Engineer: The site on bacterial dihydrofolate reductase is a greasy cleft with charged groups in and around it, so a binder has to cover hydrophobic surface without stranding polar atoms.

The target is: MIGLIWAQARGGVIGADGGIPWHIPEDMKFFRETTAGATVLMGRRTWDSLPPRFRPLPGRTNIVVTRDRSWQADGAEVQHDLTLPDGDVWVIGGGEIYTAALPLADVLAVTEVDAAIEGDTTAPSVPEGFALDDEPGWSESSSGLRYRHLTYRRNH

The starting minibinder, 76 residues long, is: EKEKYKVYELNLYNKNGEKLVTLYAYDDETLDEAFILMFYFLISHGRKGFKVEDIEKEVDEETYEEVKKKVEEFLK

Computed backbone of the complex, before any changes:
């Protein structure tokens, strides 16, 4: 199973350089639980955003995709194209990797946050061939923001 | 009185030095959990200019139990 997982604010915004971030403890726990024990696949910029002492993400196989054939990092399996292993794989970003992985994905796990933020990056549009599972209502986070988890599955 | 327990504090700062998020841990497992959560926060909100600080503190038993209670409630 190949999944993409991300959270977005209104208008599909997924990054806020220097902005005030949202905080949704329930979504943080959802990410942890969803990716636990799986392979996580990311671009190099996402890997580099982690403090070095906390790379790789614990309890997960970490794959980093980069065009730089000389790049390597302790704790990461390095790939120079988007080759997906057998088993459960969660693509965790960034935007370029999401776009490249969409044609291969079986599942999109999208968190919508009912907040307006300014940002310079948006999530990819959900392509044709995906169907939304049951549409959930909005939940209220302990932080006061509304959120919901949307699961899109590829039609076969 | 005696400081014989370890706790951990993960702090996230923006580029202006403002503290945005603090997560706590009281053992290696909850520390790993805190880092996964911090990572998810970073990738959800952009990556430029943020700084993560982790602090290990030795505390007395009462403080340790308070931290443990907070962490367990947060992860619940």
């Amino acid at each position: 199973m190949i999944g993409l997982i991300w959270a977005q604010a209104r208008g599909g915004v997924i990054g806020a350089d220097g902005g005030i971030p949202w905080h949704i403890p329930e979504d943080m726990k959802f990410f942890r639980e969803t990716t636990a024990g799986a392979t996580v696949l990311m671009g190099r910029r996402t890997w580099d955003s982690l403090p070095p002492r906390f790379r790789p993400l614990p309890g997960r196989t970490n794959i980093v995709v980069t065009r730089d054939r000389s790049w390597q990092a302790d704790g990461a399996e390095v790939q120079h194209d988007l080759t997906l292993p057998d088993g459960d794989v969660w693509v965790i970003g960034g935007g370029e990797i999401y776009t490249a992985a969409l044609p291969l994905a079986d599942v999109l796990a999208v968190t919508e946050v009912d907040a307006a933020i300014e940002g310079d990056t948006t999530a990819p549009s959900v392509p044709e061939g995906f169907a939304l599972d049951d549409e959930p209502g909005w939940s209220e986070s302990s932080s006061g923001l509304r959120y919901r988890h949307l699961t899109y599955r590829r039609n076969h | 009185e005696k400081e014989k327990y370890k706790v951990y504090e993960l702090n996230l700062y923006n580029k202006n030095g403002e503290k945005l998020v603090t997560l706590y841990a009281y053992d290696d497992e909850t520390l790993d959990e805190a880092f996964i959560l911090m990572f998810y926060f970073l990738i959800s909100h952009g990556r430029k200019g943020f700084k993560v600080e982790d602090i290990e503190k030795e505390v007395d038993e009462e403080t340790y139990e308070e931290v443990k209670k907070k962490v367990e409630e947060f992860l619940k």

Analyst: All structures and outcomes here come from computation, not from experiment. Each trial alters the parent, meaning the best binder so far.

Engineer: Suppose V21F goes into the binder's second strand. What happens to binding?

Analyst: It is predicted to improve. Valine has no lasting contact, whereas phenylalanine lies against target H23 and M28, so the longer aromatic side chain probably closes a gap. This variant becomes the parent.

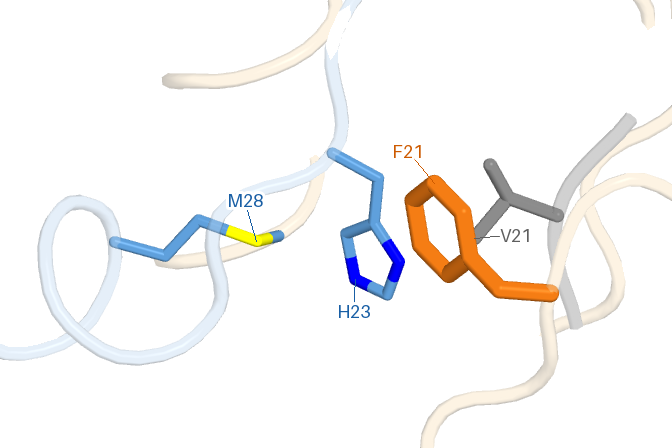
V21F, with the old side chain gray, the new one orange, and target H23 and M28 blue. In every panel, a dashed line is a polar contact in that particular model; the text counts only contacts that most of the models share.

Engineer: Does L42A, in the first helix, strengthen binding?

Analyst: No, predicted binding weakens. Leucine rests on target L50 and F54, which alanine cannot reach. Losing that hydrophobic cover is the likely cost, and leucine stays.

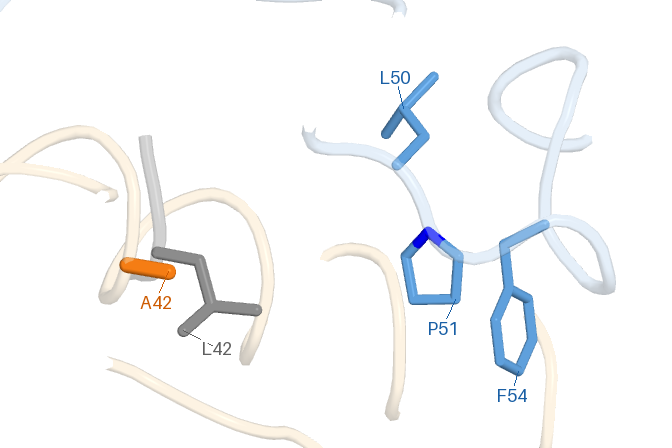
L42A with target L50, P51 and F54.

Engineer: Is E33M, in the same helix, a gain or a loss?

Analyst: A predicted loss. Methionine still touches target R32 but gives up glutamate's salt bridge, and binder L75 also loses hold of that arginine. A nonpolar neighbour may suit the charge poorly, so glutamate remains.

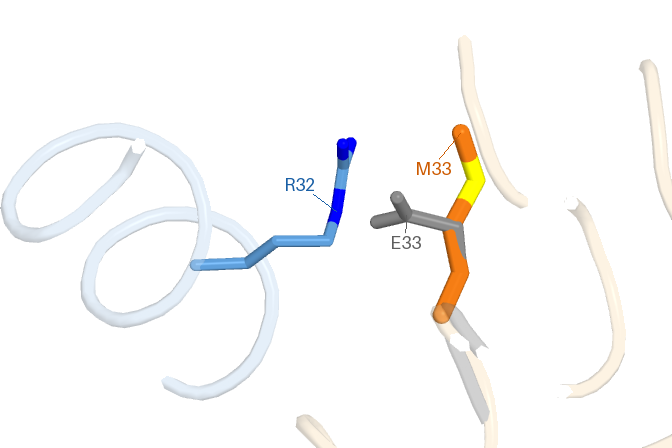
E33M with target R32.

Engineer: Which way does affinity move with F39M, further along that helix?

Analyst: Downward, as modelled. Phenylalanine sits among target M42, L50, F54, L57 and I92, while methionine keeps only the leucines. A flexible chain may settle poorly here, and the parent stands.

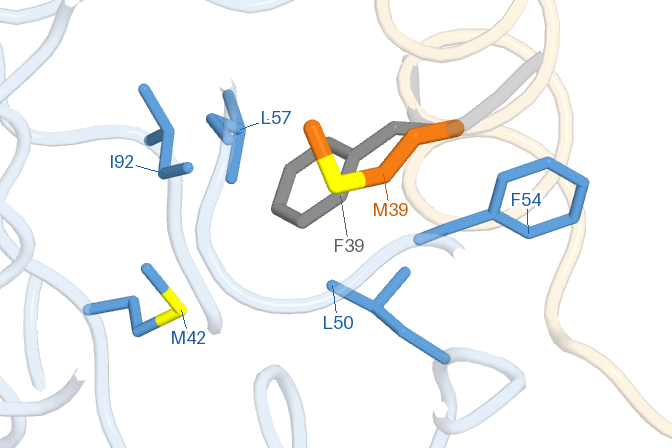
F39M with target M42, L50, F54, L57 and I92.

Engineer: After Y40I+K76D, does binding go down?

Analyst: Yes, the predicted drop is large. In the first helix, tyrosine hydrogen-bonds to target D27 and leans on M28 and F31. Isoleucine keeps those hydrophobic neighbours but loses D27. At the binder's tail, aspartate loses lysine's backbone hydrogen bond to target K29. I suspect the missing tyrosine hydroxyl, but the substitutions are not separated. Neither is kept.

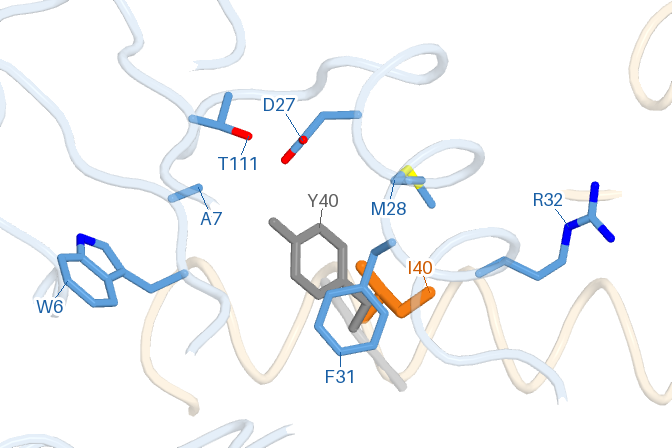
Y40I with target residues including D27, M28, F31 and R32.

Engineer: Suppose the parent takes F39A. What then?

Analyst: Binding is expected to improve. Of phenylalanine's partners, alanine retains only target L57, while binder L42 gains target P51. The contacts don't explain why alanine wins where methionine loses, though a much smaller residue might let the helix seat better. F39A carries forward.

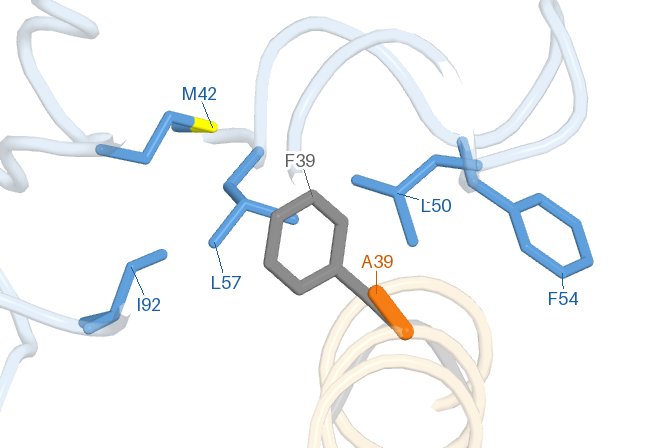
F39A with target M42, L50, F54, L57 and I92.

Engineer: Does R47Q, in the loop after that helix, strengthen binding?

Analyst: No, predicted binding stays about the same. Arginine hydrogen-bonds to target S49 and glutamine finds no regular partner, suggesting that the bond is worth little. The parent is unchanged.

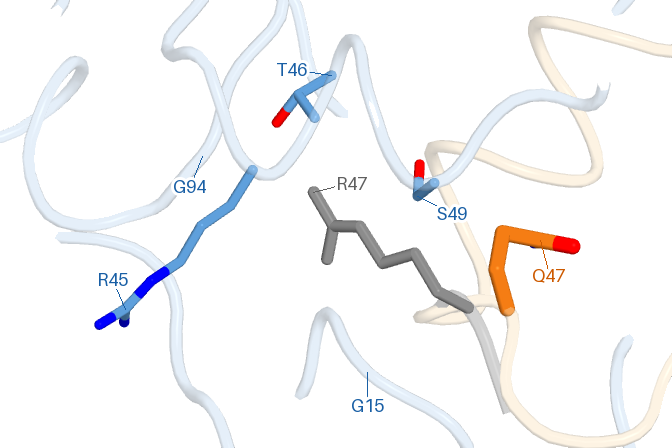
R47Q with target residues including T46 and S49.

Engineer: Is H45N, at the end of the first helix, a gain or a loss?

Analyst: Neither, by prediction. Asparagine packs less against target W22 but preserves the hydrogen bond to its backbone and the contact with target P21. It seems an adequate stand-in, though histidine stays.

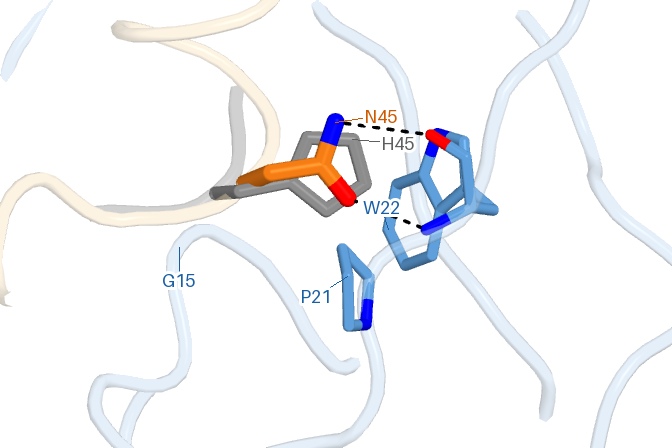
H45N with target G15, P21 and W22.

Engineer: Where does F21Q take affinity?

Analyst: Sharply downward, in the prediction. Glutamine hydrogen-bonds to target H23 but leaves target M28. Valine also misses that methionine, so a ring spanning both residues appears to be what matters. Phenylalanine is retained.

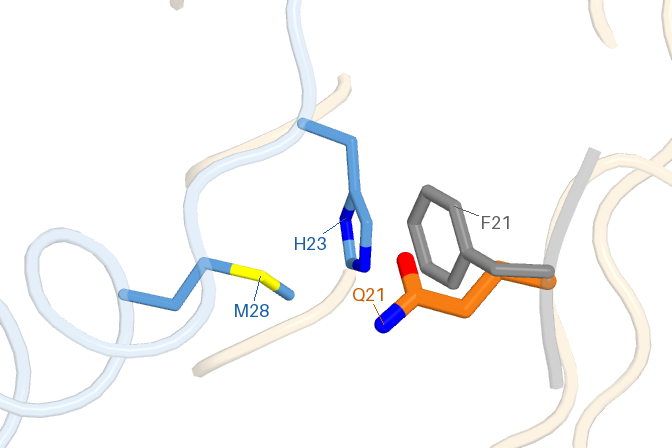
F21Q with target H23 and M28.

Engineer: Does binding fall after H45G+G46L?

Analyst: Yes, computed binding falls. Where the helix meets the loop, histidine's hold on target P21 and W22 disappears, and leucine only grazes target I14 and G19. Moving the glycine may also disturb the turn, but neither substitution can be blamed alone. Both are dropped.

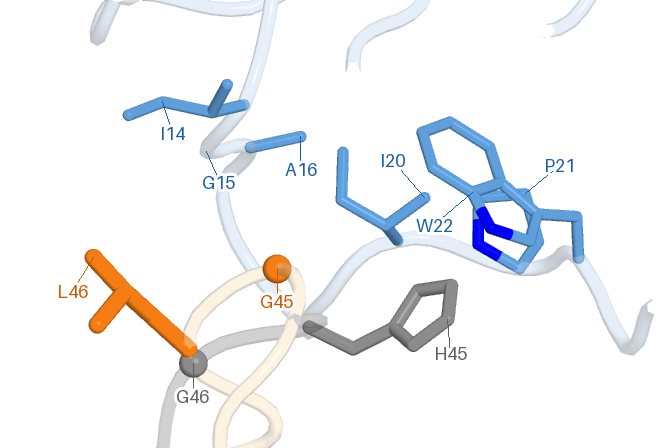
H45G+G46L with target residues including I14, G15, P21 and W22.

Engineer: Suppose L37S enters the first helix. How does binding respond?

Analyst: It likely improves, going by the prediction. Leucine lies against target M28 and R32. Serine keeps the methionine contact and hydrogen-bonds to the arginine, while binder F74 gains contact with both. A small hydroxyl plausibly suits this charged edge and makes room for its neighbour. L37S joins the parent.

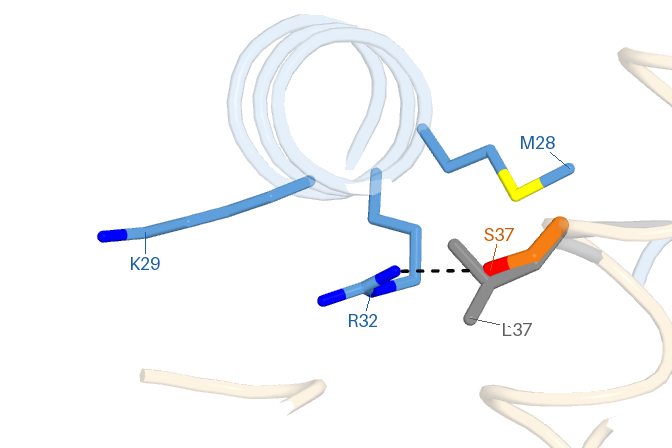
L37S with target M28, K29 and R32.

Engineer: Does L10F+F35I strengthen binding?

Analyst: Yes, modelled binding strengthens. On the first strand, leucine hardly reaches target F54, whereas phenylalanine meets both R53 and F54. In the first helix, isoleucine keeps the old ring's contact with target F54 and adds P58. The pair seems to cover this loop more fully, although the credit cannot be divided. Both carry forward.

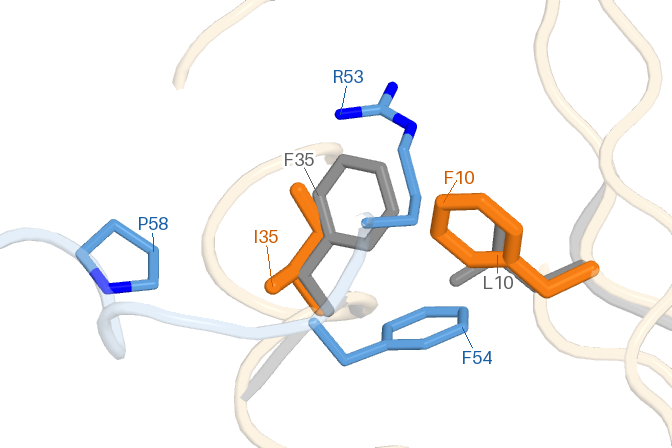
L10F+F35I with target R53, F54 and P58.

Engineer: Is S44Q, late in the first helix, a gain or a loss?

Analyst: A wash, as computed. Serine brushes target A7 and G15, and glutamine extends toward target W22 and D27 with equally faint contact. Proximity alone apparently adds little, so serine stays.

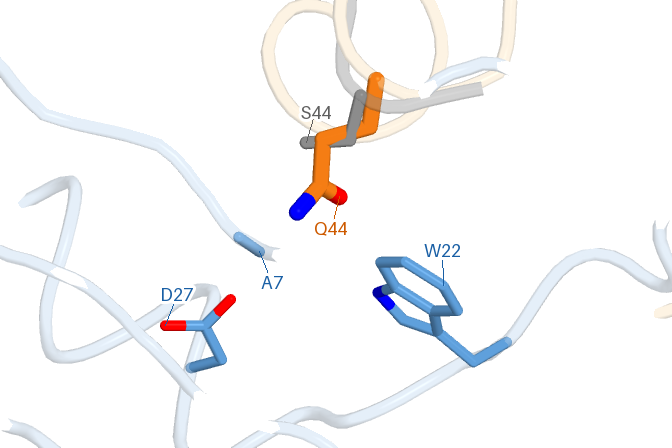
S44Q with target A7, W22 and D27.

Engineer: Which direction does affinity take with H45S?

Analyst: Predicted affinity stays put. Serine loses target P21 and the bond to the W22 backbone, merely skimming target G15 and A16. Histidine's contacts therefore look dispensable, and their loss alone probably doesn't account for H45G+G46L. The parent holds.

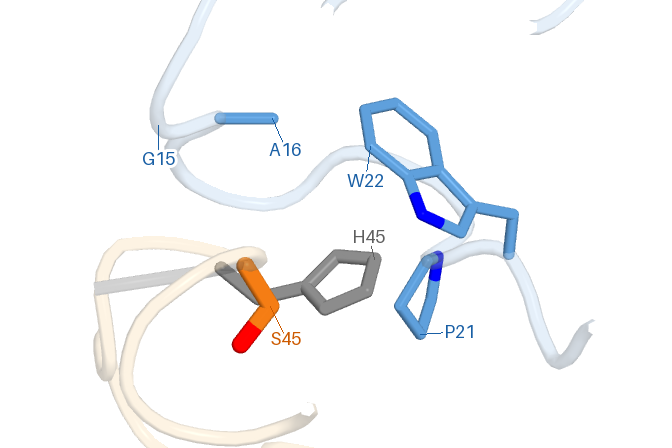
H45S with target G15, A16, P21 and W22.

Engineer: After K48Y, in the following loop, does binding go down?

Analyst: No, it is predicted to stay level. Lysine touches target D17, and tyrosine adds target G15 and A16. Those small residues may offer a ring little surface to bury. Lysine remains.

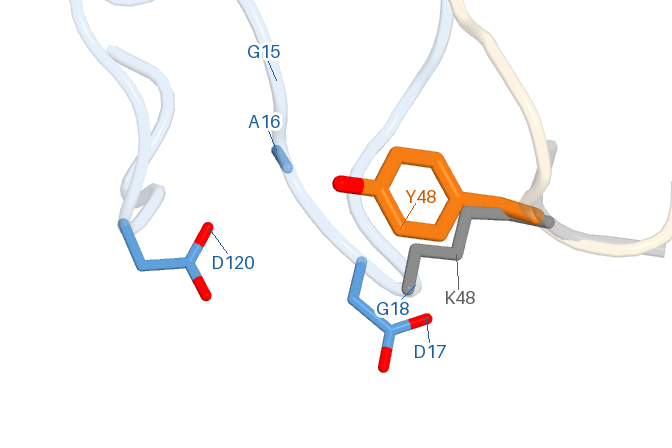
K48Y with target residues including G15, A16 and D17.

Engineer: Suppose E33Q is introduced. What happens?

Analyst: Little change is expected. Glutamine replaces the salt bridge to target R32 with a hydrogen bond, so a neutral polar partner seems sufficient. The parent keeps glutamate.

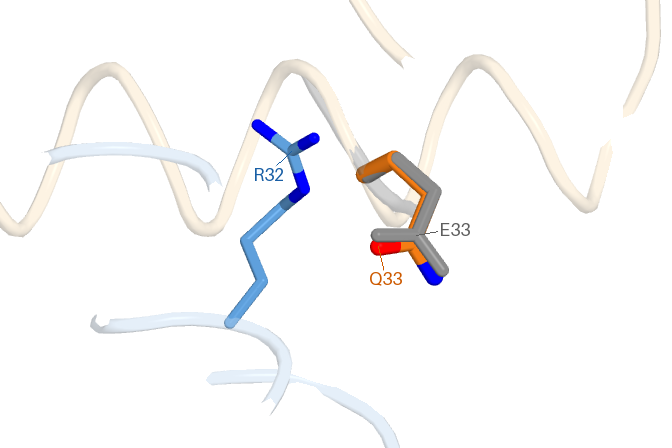
E33Q with target R32.

Engineer: Does E33D make binding stronger?

Analyst: No, modelled binding is about the same. The shorter aspartate touches target R32 without the salt bridge. Since only methionine fares worse here, polarity appears more important than a particular bond. Glutamate again stays.

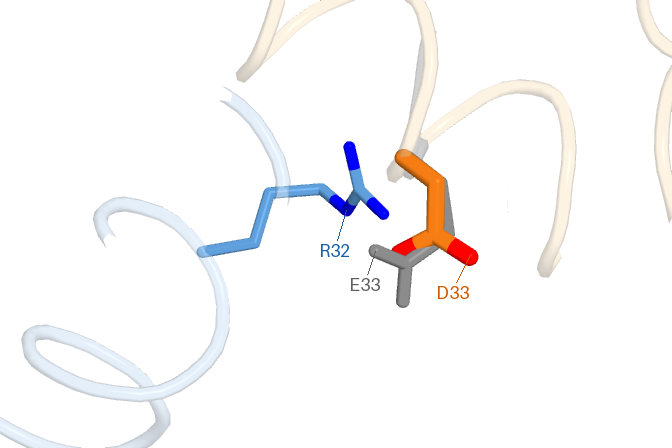
E33D with target R32.

Engineer: Is S37W a gain or a loss?

Analyst: A large predicted loss. Tryptophan contacts target M28 and K29 but forfeits the hydrogen bond to target R32, and binder F74 comes off M28. Crowding is a plausible cause, consistent with serine also beating leucine. Serine is kept.

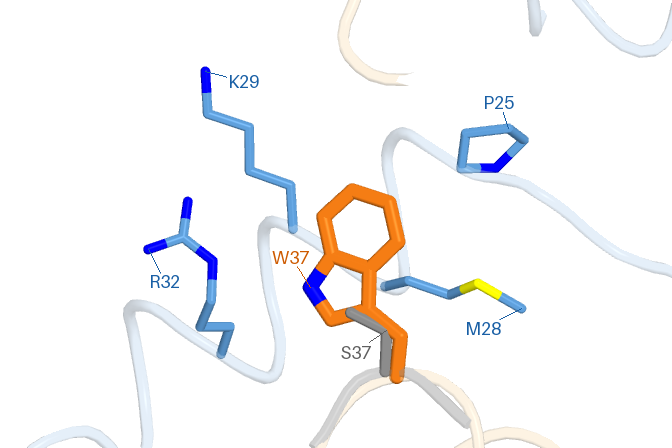
S37W with target P25, M28, K29 and R32.

Engineer: Which design ranks best overall?

Analyst: The one carrying L10F+V21F+F35I+L37S+F39A, with a confidently modelled interface and far better predicted binding than the start.

Its sequence is: EKEKYKVYEFNLYNKNGEKLFTLYAYDDETLDEAIISMAYFLISHGRKGFKVEDIEKEVDEETYEEVKKKVEEFLK

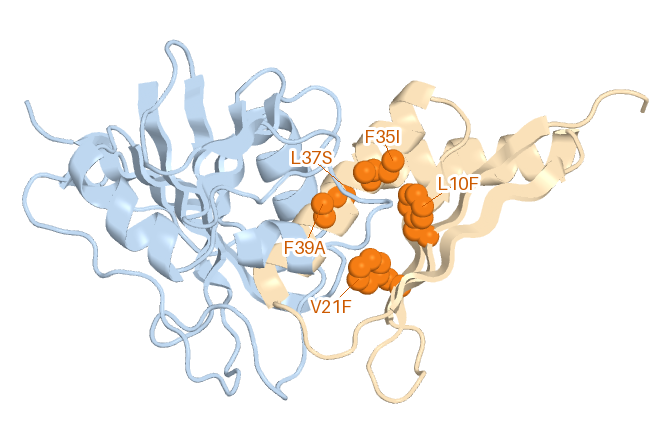
The final complex, with the target pale blue, the binder pale orange and side chains that differ from the start as orange spheres.

Engineer: What does this target want from a binder?

Analyst: The predictions favor a helix that lays hydrophobic side chains along the cleft: binder I36 against target F31 and P58, binder L42 against target L50, and binder I43 against target I92. Binder Y40 supplies a hydrogen bond to target D27. Beside the helix, they favor an aromatic ring at binder position 21, spanning target H23 and M28, and the binder pair F10 and I35 around target F54.

Elsewhere on the binder, they favor alanine at 39, a small hydrogen-bonding residue at 37 and a polar one at 33, the latter two facing target R32. Positions 44, 45, 47 and 48 tolerate the single substitutions tried. The predictions argue against bulk at 37, methionine at 33 or 39, glutamine at 21, trimming L42, and the combinations Y40I+K76D and H45G+G46L.